Client: The target is 6,7-dimethyl-8-ribityllumazine synthase from Saprospiraceae.

Target sequence: MASKGYQTPDKVSANGLRIGIVHAQWNSEITSKLLEGARSTLEAAGGTVLPEHIIQVPGSFELPMGARILLGRDKFDAIICLGCLIKGDTEHDTYIAQSVAQGLTMLSLQSNTACLFGVITALNMEQAIARAGGDHGNKGSEAAQSAIQMALIKKEQPKAKPTIGFKSPLGD

Starting minibinder: GKFSSAEEDKLLREFMEKNHKKRMKELDKFFEENEDSDDGEDEEEFQAKFQAFMMSMMEEFAREYEEFQRFLAQ

Modelled complex:
Amino acid sequence: MASKGYQTPDKVSANGLRIGIVHAQWNSEITSKLLEGARSTLEAAGGTVLPEHIIQVPGSFELPMGARILLGRDKFDAIICLGCLIKGDTEHDTYIAQSVAQGLTMLSLQSNTACLFGVITALNMEQAIARAGGDHGNKGSEAAQSAIQMALIKKEQPKAKPTIGFKSPLGD
Amino acid sequence: GKFSSAEEDKLLREFMEKNHKKRMKELDKFFEENEDSDDGEDEEEFQAKFQAFMMSMMEEFAREYEEFQRFLAQ
Repeated sequence: MASKGYQTPDKVSANGLRIGIVHAQWNSEITSKLLEGARSTLEAAGGTVLPEHIIQVPGSFELPMGARILLGRDKFDAIICLGCLIKGDTEHDTYIAQSVAQGLTMLSLQSNTACLFGVITALNMEQAIARAGGDHGNKGSEAAQSAIQMALIKKEQPKAKPTIGFKSPLGD
Repeated sequence: GKFSSAEEDKLLREFMEKNHKKRMKELDKFFEENEDSDDGEDEEEFQAKFQAFMMSMMEEFAREYEEFQRFLAQ
């Protein structure tokens, strides 16, 4: 039996969206791959990321602070925050990851601008590589896809019909 | 303003690096003062305390960043 299934529409357009990116310097071998994944995803969707809308911060802990800096410079449709925490990098890596996620959520609500959590938390470098363009995809690409979706929801009214598991054949 | 774009970028990096060092020391101190091998029973209280600490650091950053912006604009 041929399983044709529905293909997900292959494009969510980023044309005209202003997307910011914050990326951590710590574990830059990994975070540079996350950055490239995010940029590639935005460009493939028809978007442009200006160099002045990309900032680097020392580590993942500063991702919410970097997002706040961008929000003070311009009006963004979404901000992608990219980091990597490998167990043992600090004595506090679990709490740092929690604080980053909470800080980005708070900032998103306060600014009405989605700040996407694109942080790898991994037990070791091999695991991190696998999620930064290896066998398990690219976390930066995933964060960029989410950023486009959140930006479009903010600009447009959401469709009424659910999309989980099914595709509506035609709108009303 | 008084600074070129390249000078502002450099000053921002220095501001963030100084802030990073300060925050890591504060974080280490927070855990030294509040984390103990016996604290399993107080996990909910510790999480609330950590959230308050995080909020305080974000408020301090906001004030320091405003001062930094005024410095750039002089």

Consultant: Every structure and every change in binding discussed here is a prediction, not a measurement.

Client: With the starting design as the reference, how does the candidate D28H/Q47D/M57H fare?

Consultant: It comes out far behind in the prediction. In the reference, binder M57 on helix 2 rests against target F61, while binder D28 only grazes target H92, and binder Q47 target Y95 and Q98. The candidate has no reliable placement on the target. Putting a polar histidine where methionine meets an aromatic ring may be the problem, but the three replacements cannot be separated.

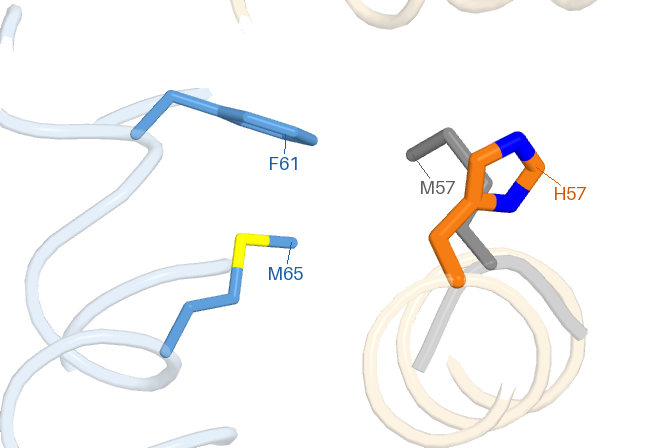
M57H is shown near target F61 and M65, with the old side chain gray, the new one orange and the target's residues blue. The close-ups each come from a single predicted structure, whose polar contacts are dashed; the text counts only contacts that most of the models share.

Client: What about H20Y/F50T/F61L?

Consultant: Predicted affinity decreases. On helix 1, binder H20 lies against target P58 and E62 and hydrogen-bonds to E62. Tyrosine keeps that packing and reaches target G59, but lacks the bond. On helix 2, T50 keeps target Y95 and loses S99, while L61 meets target M65 as the phenylalanine does. Elsewhere, binder F46 leaves target Y95, and binder M16 and M24 gain target M65 and I96, respectively. The missing hydrogen bond is a plausible cause, though it is not isolated here.

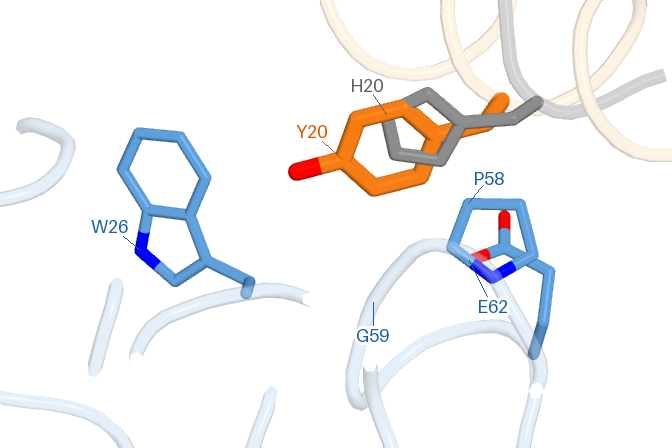
H20Y is shown with target W26, P58, G59 and E62.

Client: And F50D by itself?

Consultant: It comes out about level in the prediction, so the reference stays. Aspartate still touches target Y95 but gives up S99. Meanwhile binder M58 picks up target S99, binder F61 reaches target E62, and binder Y65 meets target M65. Those contacts may compensate, and the large ring at position 50 appears dispensable.

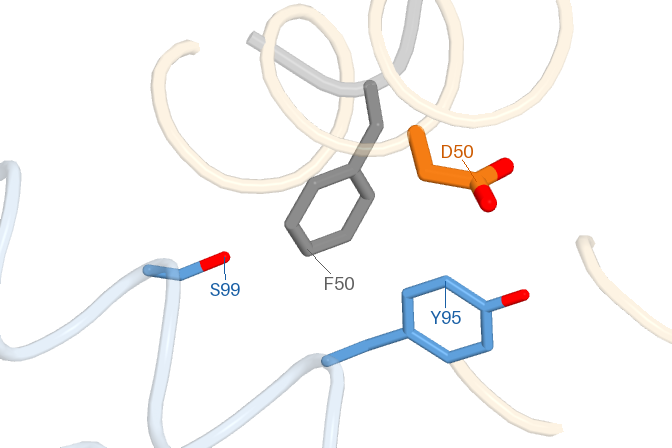
F50D is shown beside target Y95 and S99.

Client: What happens with M16Y/R23L/M57K?

Consultant: This set is predicted to weaken binding greatly. In the reference, binder M16 on helix 1 nestles among target V57, P58, E62 and I69, and binder R23 and M57 both lean on target F61. No dependable bound structure emerges for the candidate. Tyrosine might crowd its site, or lysine might bring a charge onto a nonpolar surface, but no single replacement can be blamed.

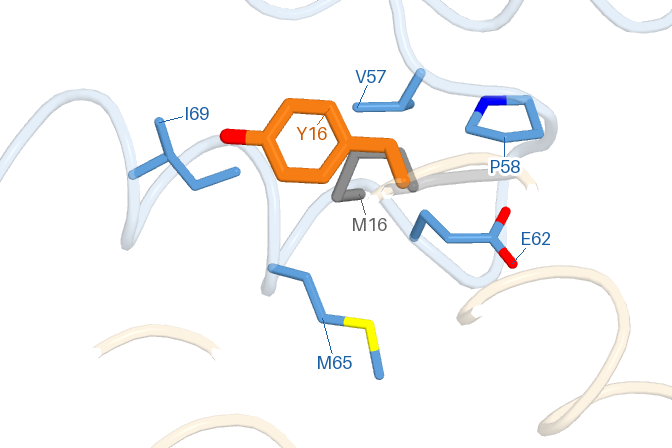
M16Y, overlaid on the reference's pose, is shown with target V57, P58, E62, M65 and I69.

Client: How does H20I do alone?

Consultant: Predicted affinity decreases sharply, and the binder's position on the target becomes uncertain. Isoleucine is branched and nonpolar, and its side chain cannot supply histidine's hydrogen bond to target E62. Since the tyrosine candidate also lacks that bond, I infer that this site favors a donor of histidine's size and geometry.

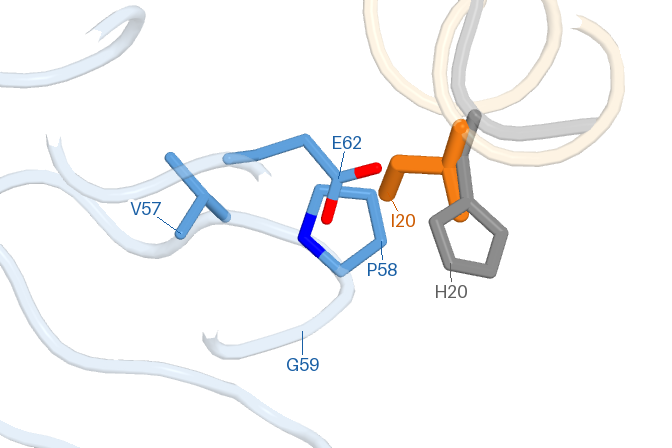
H20I, overlaid on the reference's pose, is shown with target V57, P58, G59 and E62.

Client: What does M58V do?

Consultant: It comes out behind in the prediction. On helix 2, methionine only brushes target M65, and valine only brushes target P64, while binder R23 gains a contact with target M65. These contacts do not explain the loss. Valine's shorter reach or its lower preference for helices could contribute.

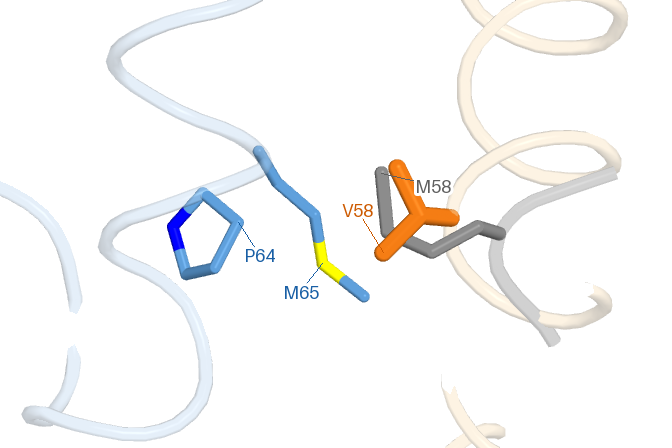
M58V is shown near target P64 and M65.

Client: How about D9E/M16L/F61L?

Consultant: Predicted affinity increases, and this candidate becomes the reference, with all three replacements carried forward. Position 9 on helix 1 has no lasting target contact with either side chain. Binder L16 keeps target P58 and I69 but drops V57 and E62, and binder L61 stays against target M65. Binder M58 now meets target S99, and binder Y65 meets target M65. Leucine is nonpolar and suits helices, so it may help the binder settle against the target, but the credit belongs to the set.

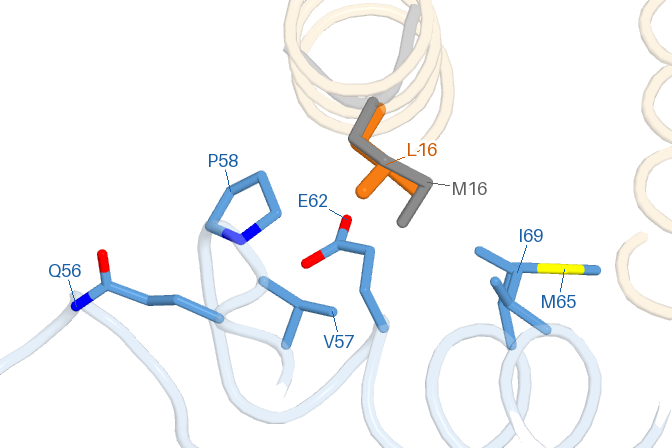
M16L is shown with target V57, P58, E62, M65 and I69.

Client: On that background, what is the effect of E66D?

Consultant: It is predicted to strengthen binding, so D66 joins the reference. Both glutamate and aspartate at this helix 2 position form a salt bridge with target R68. Farther along the helix, binder F50 gains target I96 and binder Q51 settles against target S99. Aspartate is one methylene shorter, so keeping the bridge may shift the helix into a closer fit.

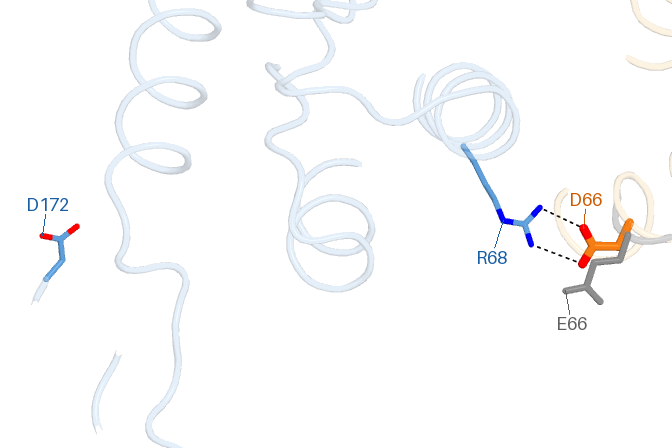
E66D is shown with target R68 and D172.

Client: And E35R/Q47H/E67D?

Consultant: Predicted affinity is essentially unchanged, and none of these is kept. Binder H47 lies against target Y95, as Q47 does in the present reference, and adds a hydrogen bond to target Q98. Position 35 in the loop and position 67 on helix 2 have no persistent target contact before or after. A new hydrogen bond need not pay, perhaps because its partners must give up bonds to water.

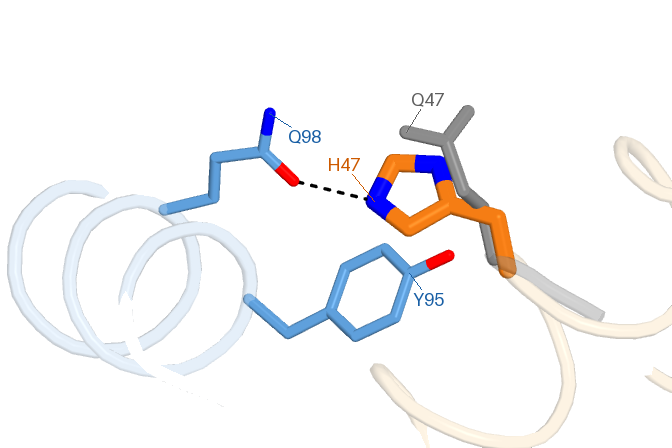
Q47H is shown beside target Y95 and Q98.

Client: Where does L61N land?

Consultant: Behind the reference in the prediction. Asparagine still touches target M65, but binder F50 loses target I96, and binder Q51 loses both its packing and its hydrogen bond with target S99. Although close to leucine in size, a polar amide is probably a poorer partner for methionine, and the disturbance seems to travel along helix 2.

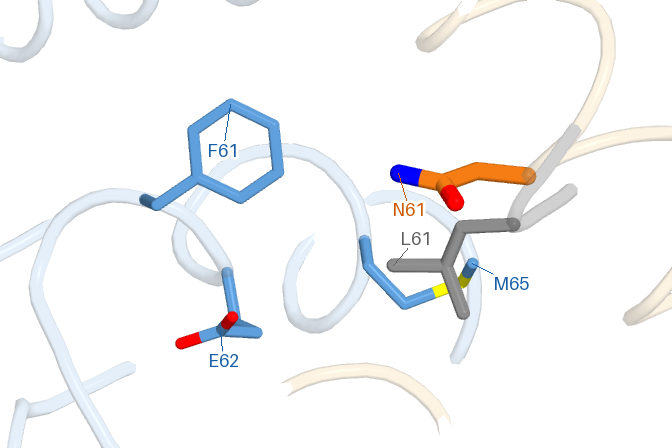
Binder L61N is shown with target F61, E62 and M65.

Client: What comes of E32K?

Consultant: The prediction puts it about even with the reference, which stays. Neither side chain at this helix 1 position steadily engages the target, which probably explains why reversing the charge matters so little.

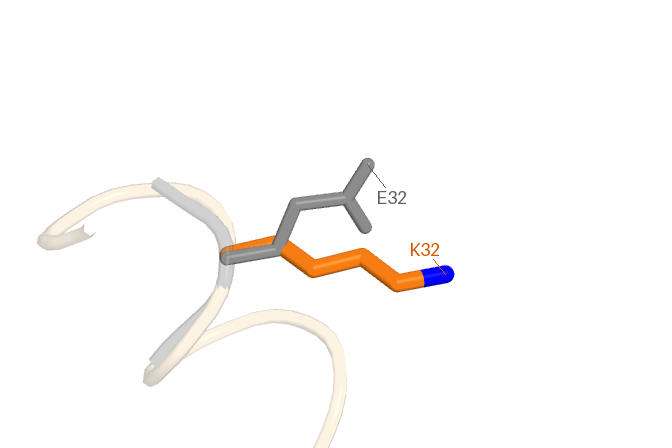
E32K is shown with no target residue close enough to be drawn.

Client: And E35D?

Consultant: Predicted binding holds about steady, and E35 is retained. Neither acid makes a sustained contact from this loop. Together with the earlier arginine, that suggests the position tolerates changes in both length and charge.

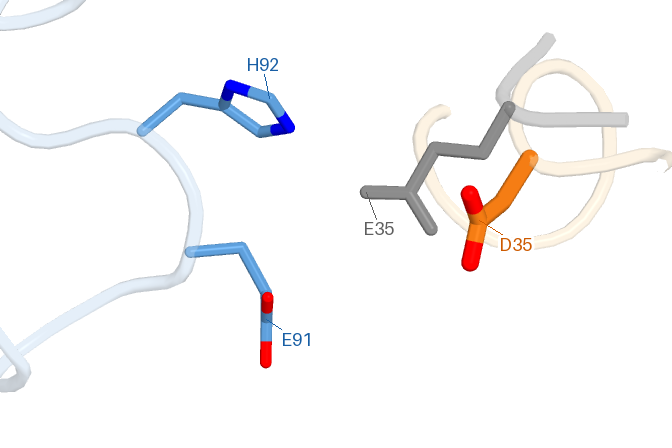
E35D is shown with target E91 and H92.

Client: How does E17L/Q51N/L61I compare?

Consultant: It is predicted to weaken binding. Binder Q51 hydrogen-bonds to target S99 and Q102, whereas the shorter asparagine only skims target Q98 and Q102. Position 17 on helix 1 remains marginal near target P58, and binder I61 still meets target M65. Helix 1 gains some packing, but on helix 2, Q47 loses target Y95, and F50 and M54 lose target I96. The loss of glutamine's reach is a reasonable explanation, though the other replacements may share responsibility.

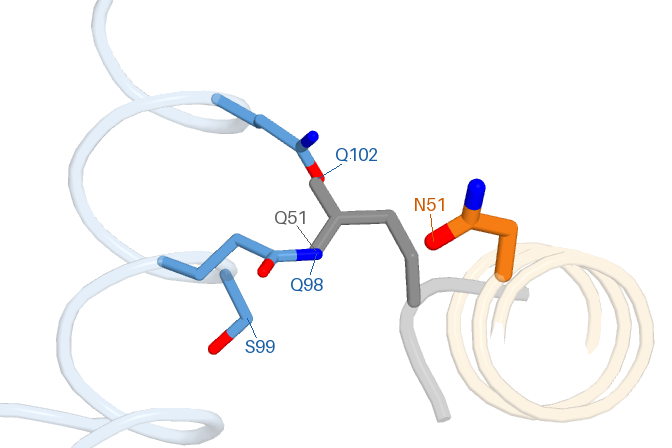
Q51N is shown with target Q98, S99 and Q102.

Client: What about Q47K/F50A/L61F?

Consultant: It roughly ties in the prediction, leaving the reference in place. Binder K47 and A50 both touch target Y95, though alanine no longer reaches target I96. Binder F61 contacts target E62 as well as M65. Binder D28 gains a hydrogen bond to target H92, while binder Q51 lets go of target S99. Gains and losses may cancel. Position 50 again seems permissive, and phenylalanine remains workable at 61 in this combination.

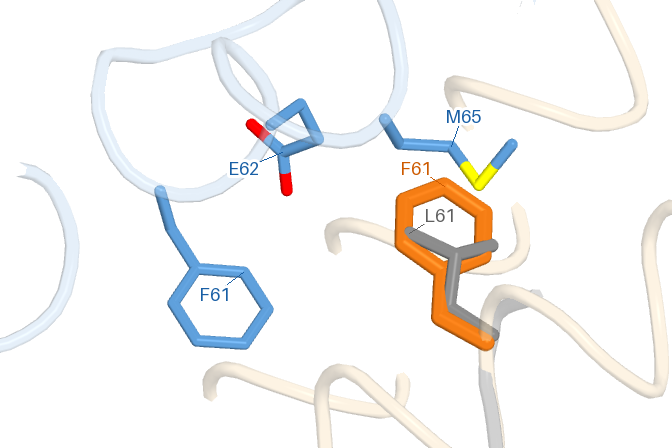
Binder L61F is shown with target F61, E62 and M65.

Client: What is the outcome for L16R?

Consultant: Predicted affinity decreases steeply. In the reference, binder L16 sits against target P58, whereas the candidate cannot be placed with confidence. Arginine is long and charged, and it probably fits poorly on the nonpolar patch around that proline, which accepts methionine and leucine.

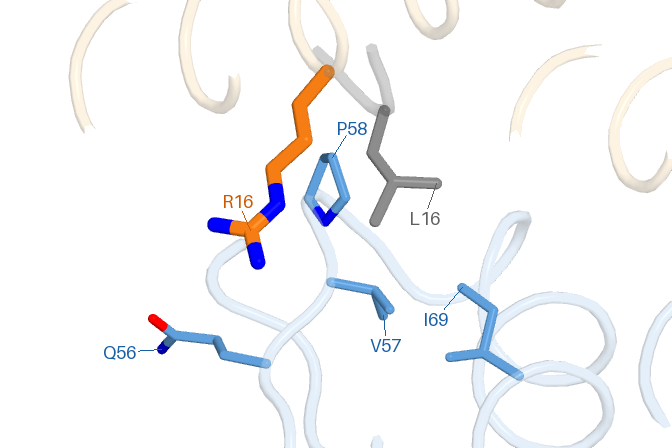
L16R, overlaid on the reference's pose, is shown with target Q56, V57, P58 and I69.

Client: Which design is best overall?

Consultant: The one carrying D9E/M16L/F61L/E66D. It comes out far ahead of the start in the prediction, and its interface is modelled with confidence.

Final sequence: GKFSSAEEEKLLREFLEKNHKKRMKELDKFFEENEDSDDGEDEEEFQAKFQAFMMSMMEELAREYDEFQRFLAQ

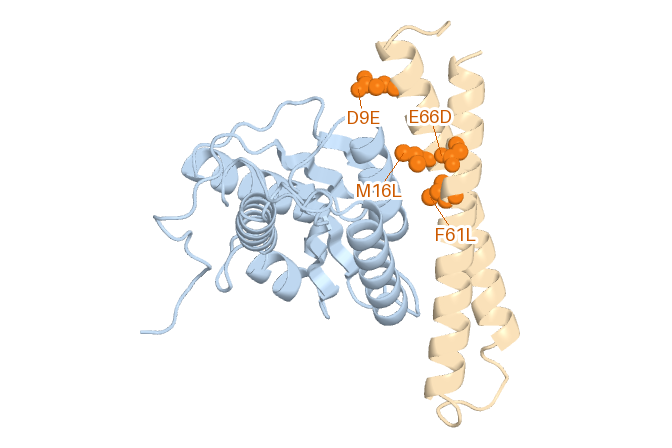
The whole final complex is shown with the target pale blue, the binder pale orange and the side chains that differ from the start as orange spheres.

Client: So what does this target want from a binder?

Consultant: On helix 1, the predictions favor a medium-sized nonpolar residue such as leucine at 16, against target P58, and histidine at 20, hydrogen-bonded to target E62. Target F61 is surrounded by binder R23, M24, M54, M57 and M58, a largely nonpolar cluster in which methionine is favored over valine at 58.

On helix 2, they also favor leucine or possibly phenylalanine at 61 against target M65, and aspartate over glutamate at 66 opposite target R68. Glutamine at 51 seems worth keeping for its bonds to target S99 and Q102, though it is never replaced alone. Binder positions 32, 35, 47, 50 and 67 appear to leave room for variation.

The predictions argue against arginine at 16, isoleucine at 20 and asparagine at 61. Less certainly, because those replacements come with others, they also discourage tyrosine at 16 or 20 and a polar or charged side chain at 57.